# A helical minibinder against a bacterial ABM domain

The site on this bacterial ABM domain-containing protein posed a mixed chemical problem. Helices and strands brought hydrophobic side chains together with charged residues and exposed backbone, so a binder had to cover greasy surface without leaving polar groups buried and unpaired.

Target sequence: MIVVYAKSIVPEKNIDKYLEIAKKLAEETRKEKGNIFYEMVQDKNNRSVLAFIEKWENMEVLDKHMKTPHFTTFVPQLNELREGESELVIHEVLF

Starting minibinder, 87 residues: MSTIARLLNRLAAALRAGDERAIARLERAIVRLHRREGLSDEDARDTIIELKLAYPMMGGDPRLMARQIRKLERQFERRVRRARRAQ

Predicted complex (target, then binder):
């Protein structure tokens, strides 16, 4: 069981479009076998800090996710809308 | 540059080029390096998957990829030290 935290900095002018695309990605991702949840979150004190919080059964399911049409279609579009530092951390669920 | 960092940099370059034969060869080399250091195939696979996830998310930005590779290198080194202490 793993949790992925994927943070992006999104300029104010791009937030609405970023969220629109992120919603399409999340809707398809939640249909994948082995996805437990897939959520977009926003820092309550900084609207430009957006992150995906995801839970997957294992790393092999995550590997398959990266090959899906919705991943390869939408992730590049999200990348064009973000700026600055991004962060990716994969966690093992302990309890 | 460490062996693991060199392999990860080459894997990132192969991903950028879309060179599937190079990707497969480098993945096998990373597995062999893990085995040589007393680490599991699962540790190697996890490292490979994390790099492959980072590449599309970082948009191919060389500075972000270099930072991610240094993170994976430090993780590998910690695993090697732990494995040696468990012997």
């Amino acid at each position: 069981m793993i949790v992925v935290y994927a943070k992006s900095i999104v300029p104010e002018k791009n937030i609405d479009k970023y969220l629109e695309i992120a919603k399409k990605l999340a809707e398809e991702t939640r249909k994948e076998k082995g996805n437990i949840f897939y959520e977009m979150v926003q820092d309550k004190n900084n609207r430009s800090v957006l992150a995906f919080i995801e839970k997957w059964e294992n790393m092999e399911v995550l590997d398959k996710h990266m090959k899906t049409p919705h991943f390869t279609t939408f992730v590049p579009q999200l990348n064009e809308l973000r700026e600055g530092e991004s962060e990716l951390v994969i966690h093992e669920v302990l309890f | 540059m460490s062996t693991i960092a060199r392999l990860l940099n080459r894997l990132a370059a192969a991903l950028r080029a879309g060179d599937e034969r190079a990707i497969a060869r480098l993945e096998r080399a990373i597995v062999r390096l893990h085995r040589r250091e007393g680490l599991s195939d699962e540790d190697a696979r996890d490292t490979i998957i994390e790099l492959k996830l980072a590449y599309p998310m970082m948009g191919g930005d060389p500075r972000l990829m270099a930072r991610q590779i240094r993170k994976l290198e430090r993780q590998f080194e910690r695993r090697v030290r732990r494995a040696r202490r468990a012997q």

All structures and effects on binding here were a model's informed guesses, and none was measured. Each trial made one mutation in the binder and was compared with the running best, initially the starting design.

## Trial 1: I49W

I49, on binder helix 3, rested against the target's helical residues M59 and D63. The predicted affinity of I49W was a steep decline from the running best, and isoleucine stayed. The variant could not be placed reliably on the target, so its contacts were unknown. The indole was plausibly too large for a spot so close to the target helix.

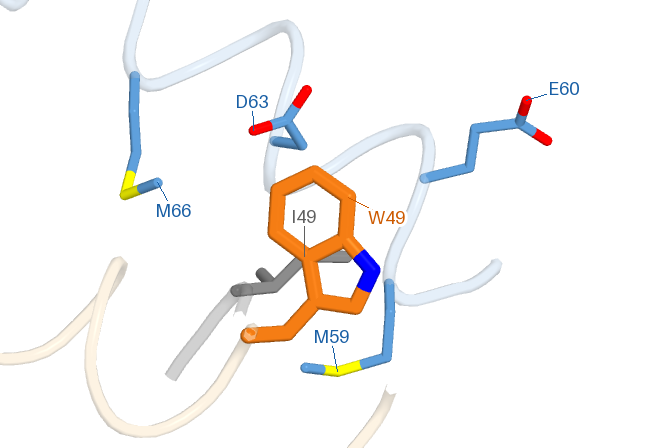
I49W beside target M59, E60, D63 and M66, with the old side chain in gray, the new one in orange and the target's residues in blue. These views use one predicted model apiece and draw its polar contacts as dashes; the text follows the consensus of the predictions, so the two can differ.

## Trial 2: M58F

M58, farther along binder helix 3, made a backbone hydrogen bond to target R82. The M58F variant was expected to bind much more strongly, and it became the running best. F58 kept the hydrogen bond and also lay against target S86, E87 and L88. In this version of the binder, a rigid ring may have settled along that stretch more readily than a flexible methionine.

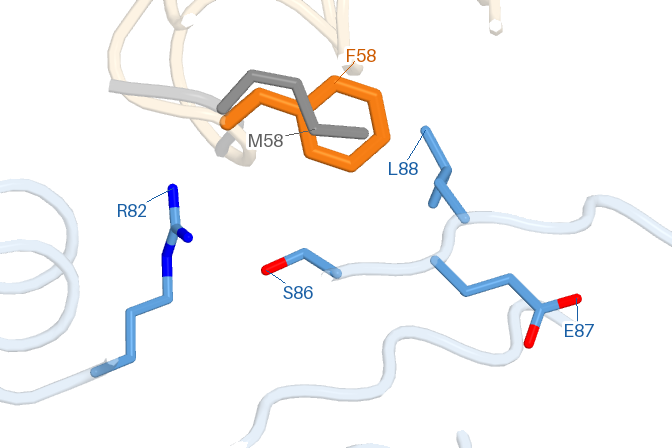
M58F with target R82, S86, E87 and L88.

## Trial 3: K52E

K52, on binder helix 3, only grazed target D63 and M66. The predicted binding call for K52E was no real change, and the mutation was dropped. E52 put a negative charge near target D63, while binder R45 gained a salt bridge to that same aspartate. The repulsion and the new pairing may have offset each other.

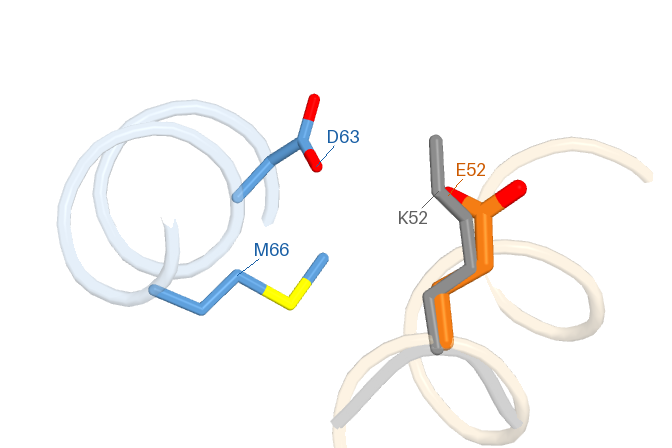
K52E with target D63 and M66.

## Trial 4: P56K

P56, on binder helix 3, touched target F71 and made a backbone hydrogen bond to target N79. The P56K form was modelled to grip the target more tightly, and it was carried forward with M58F. K56 kept both interactions and also reached target M66. The likely benefit came from lysine's long run of methylenes, which can cover hydrophobic surface while the charged tip stays in water.

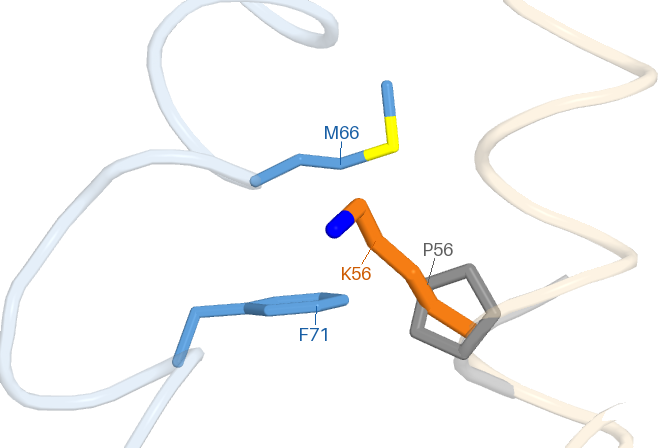
P56K with target M66 and F71.

## Trial 5: Y55F

Y55 sat on binder helix 3 without any persistent contact with the target. Computed binding for Y55F was essentially unaltered, so tyrosine remained. F55 was equally disengaged, suggesting that the hydroxyl had no job at the interface. Binder L64 lost its contact with target S86 at no evident cost.

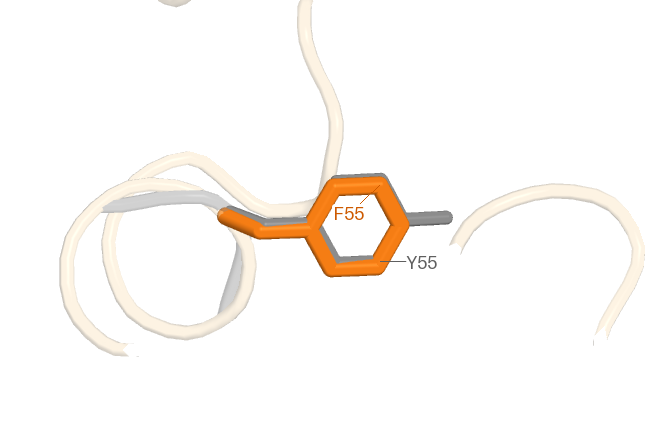
Y55F, with no target residue near enough to be drawn.

## Trial 6: A12V

A12, on binder helix 1, had no lasting partner on the target. The affinity prediction for A12V showed no real departure from the running best, which was retained. Valine did not engage the target either. Binder L64 lost touch with target S86, and binder Q68 lost a hydrogen bond to the backbone of target L88, so both interactions were probably marginal.

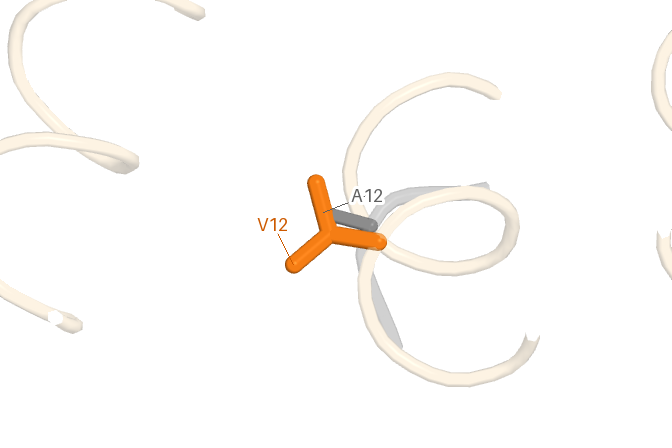
A12V, with no target residue within drawing range.

## Trial 7: R67N

In the running best, R67 on binder helix 4 hydrogen-bonded to the backbone of target S86. For R67N, the computed call was no appreciable change in binding, and arginine stayed. The shorter asparagine made no consistent contact, and binder L64 again slipped off target S86. The hydrogen bond apparently contributed little, as is common where water can take over.

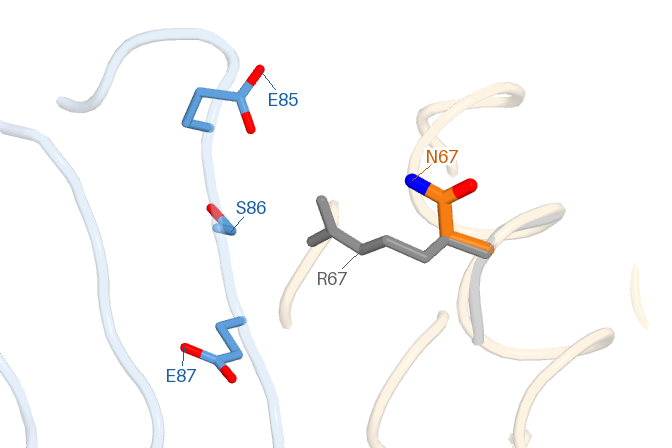
R67N with target E85, S86 and E87.

## Trial 8: I49M

This mutation put an unbranched chain in place of binder I49, which leaned on target M59 and D63. The I49M form was predicted to hold the target far less tightly and was set aside. M49 touched the same residues, so the contacts did not explain the loss. Taken with I49W, the result suggested a need for isoleucine's compact, branched shape, which neither a longer nor a bulkier hydrophobe supplied.

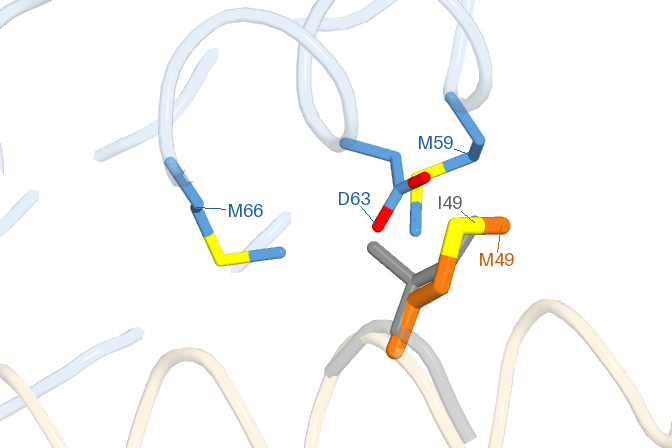
I49M with target M59, D63 and M66.

## Trial 9: K71M

K71, on binder helix 4, donated a hydrogen bond to the backbone of target L88. The K71M variant was expected to bind on par with the running best and was not adopted. Lacking the amine, M71 merely brushed that leucine. The lysine's bond may have been worth little more than the cost of stripping water from its charge.

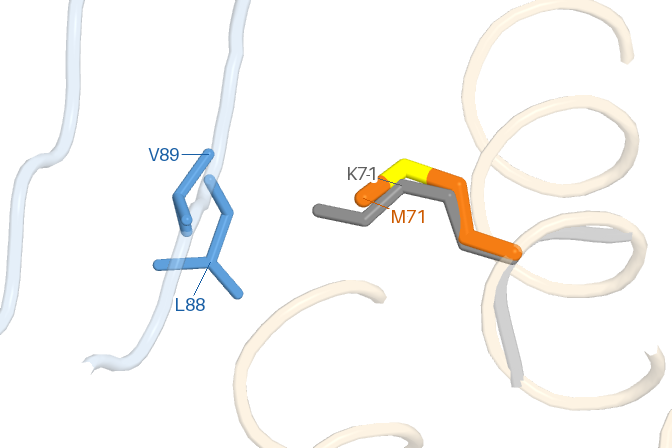
K71M with target L88 and V89.

## Trial 10: E50R

E50, on binder helix 3, lay against I90 on a target strand. Binding computed for E50R was about the same, and glutamate was kept. R50 touched target M59 as well as I90. Elsewhere, binder R45 gained salt bridges to target E60 and D63, and binder M57 reached target V75.

Against that, binder D46 left target M59, binder L53 left target F71, and binder K56 lost its backbone hydrogen bond to target N79. The charge reversal seemed to trade one set of interactions for another of similar worth.

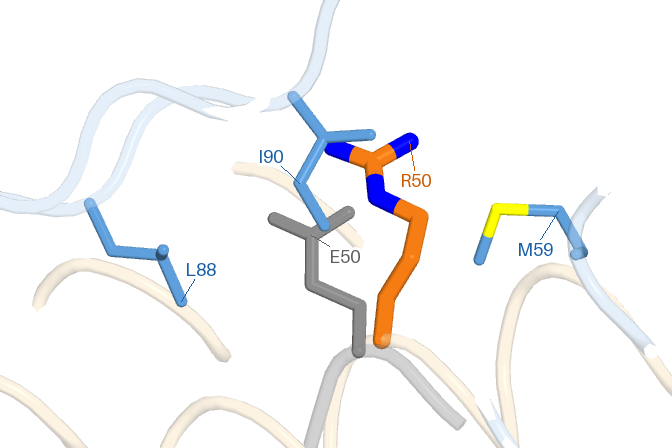
E50R with target M59, L88 and I90.

## Trial 11: F58M

Binder F58 covered target S86, E87 and L88 and made a backbone hydrogen bond to target R82. Restoring methionine gave a predicted affinity level with the running best, and phenylalanine stayed. M58 held on to target R82 and S86 but not E87 or L88, and binder Q68 lost its hydrogen bond to the target L88 backbone.

This sat awkwardly with the large predicted gain from M58F. The binder now carried K56, which may have made it less dependent on the ring, but the contacts did not settle the question.

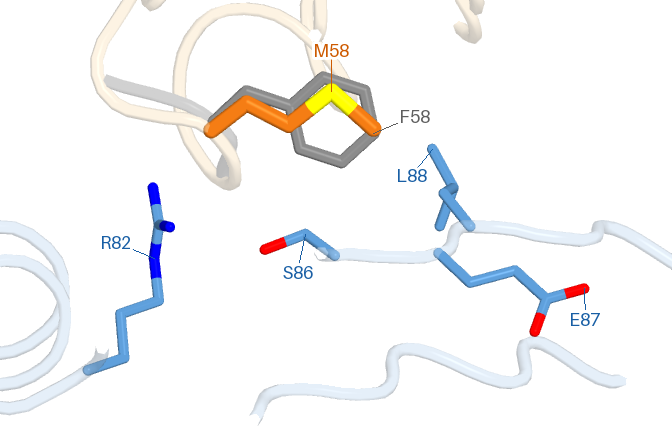
F58M with target R82, S86, E87 and L88.

## Trial 12: Q68E

Q68, on binder helix 4, hydrogen-bonded to the backbone of target L88. The predicted binding call for Q68E was no real change, and glutamine remained. E68, lacking the amide donor, only skimmed that leucine, and binder L64 parted from target S86. Like the other helix 4 hydrogen bonds tested, this one appeared individually dispensable.

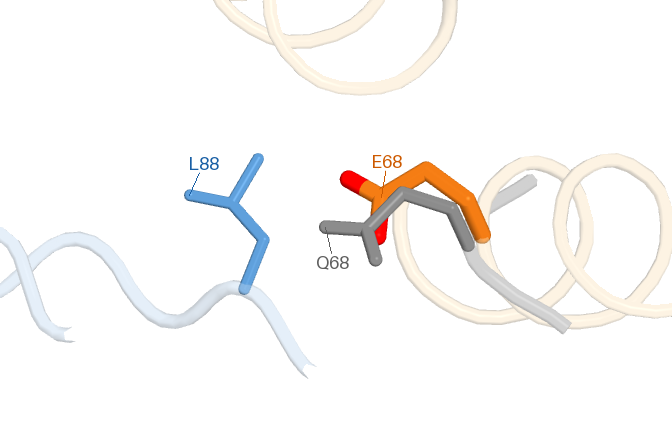
Q68E with target L88.

## Trial 13: F58L

Here leucine replaced binder F58, whose ring ran along target S86, E87 and L88. The F58L variant was expected to bind more weakly than the running best and was discarded. L58 kept the backbone bond to target R82 and the contact with S86, while binder M57 picked up target V75. Methionine had given up target E87 and L88 without a clear penalty, so those losses alone were unlikely to be the reason. Perhaps leucine's forked end fitted less well than either a flat ring or a pliable chain.

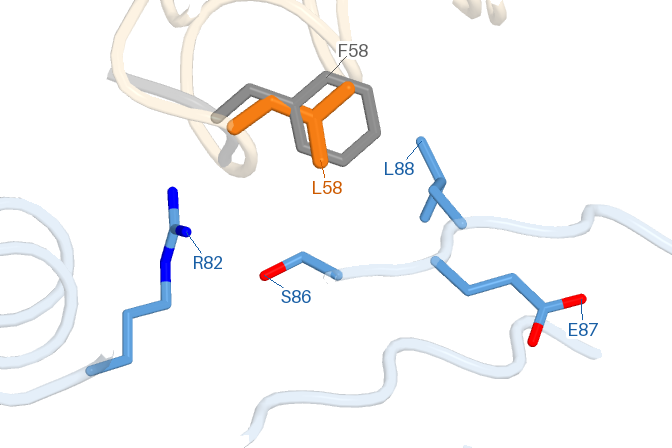
F58L with target R82, S86, E87 and L88.

## Trial 14: L53F

L53, on binder helix 3, sat among target L62, M66, F71 and L88. The L53F form was modelled to grip the target more tightly, and the mutation joined M58F and P56K in the running best. F53 kept those neighbours and also reached V4 on a target strand, suggesting a hydrophobic pocket that leucine had not filled.

Nearby contacts shifted too. Binder M57 gained target F52 and V75, and binder F58 gained target A6 while leaving L88. The backbone hydrogen bonds from binder K56 to target N79 and from binder M57 to target R82 were lost, presumably outweighed by the fuller packing.

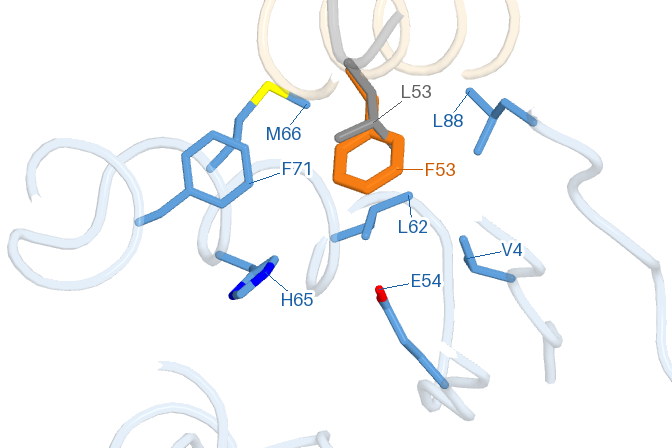
L53F with target V4, E54, L62, H65, M66, F71 and L88.

## Trial 15: F58P

Binder F58 now lay against target A6, K7, R82, S86 and E87, and still made its backbone bond to R82. Computed binding for F58P was far weaker, so phenylalanine stayed. P58 retained only the hydrogen bond. Binder K56 regained its bond to target N79, binder D61 bonded to the target S86 backbone, and binder R63 touched target E85, but these evidently did not compensate. Proline was probably too short to cover the surface, and may also have strained the helix.

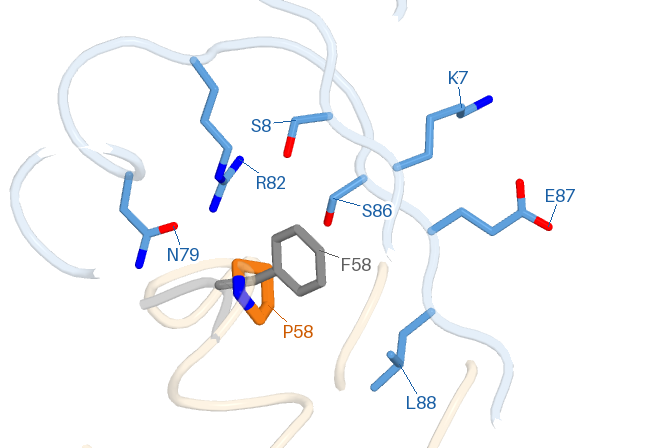
F58P with target K7, S8, N79, R82, S86, E87 and L88.

## Trial 16: K52Y

In the running best, binder K52 rested on target M66. The predicted affinity of K52Y showed no real departure, and lysine was kept. Y52 rested on the same methionine and found no further partner. Since glutamate had also been tolerated, the position probably lay at the rim of the interface, where side-chain identity mattered little.

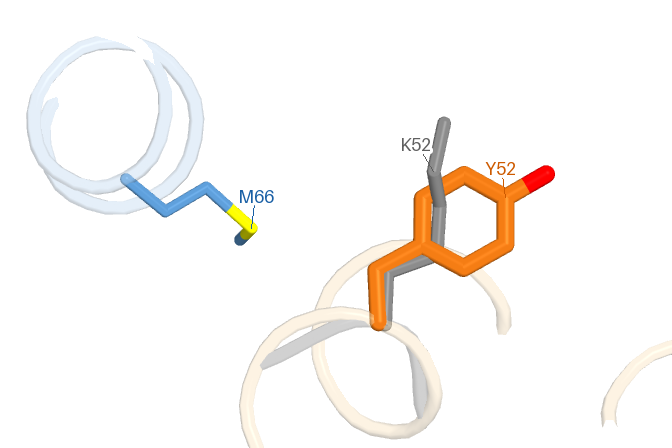
K52Y with target M66.

## The overall best: M58F, P56K and L53F

The best design carried these three mutations, all on binder helix 3. It had a confidently modelled interface and was predicted to bind far more strongly than the start.

Final sequence: MSTIARLLNRLAAALRAGDERAIARLERAIVRLHRREGLSDEDARDTIIELKFAYKMFGGDPRLMARQIRKLERQFERRVRRARRAQ

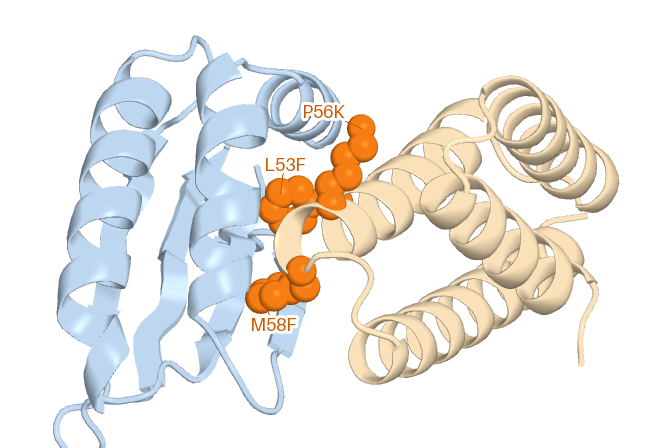
The whole final complex, with the target in pale blue, the binder in pale orange and the side chains changed by L53F, P56K and M58F as orange spheres.

## What this target wanted from a binder

The predictions favored an interface carried by close nonpolar packing from binder helix 3. Position 53 did best with phenylalanine, set among target V4, L62, M66, F71 and L88. Position 58 also favored phenylalanine, lying along target A6, K7, R82, S86 and E87, although methionine matched it in one background. Position 56 preferred lysine's long chain to proline for covering target M66 and F71, and position 49 favored compact isoleucine against target M59 and D63. Binder M57 packed against target F52, F71 and V75 but was never varied.

The predictions argued against tryptophan or methionine at binder position 49, and against proline or, less severely, leucine at 58. Charge reversals at 50 and 52, removal of single hydrogen bonds at 67, 68 and 71, and conservative mutations at 12 and 55 made little computed difference. Side-chain shape at the heart of the site appeared to matter more than the polar contacts around it.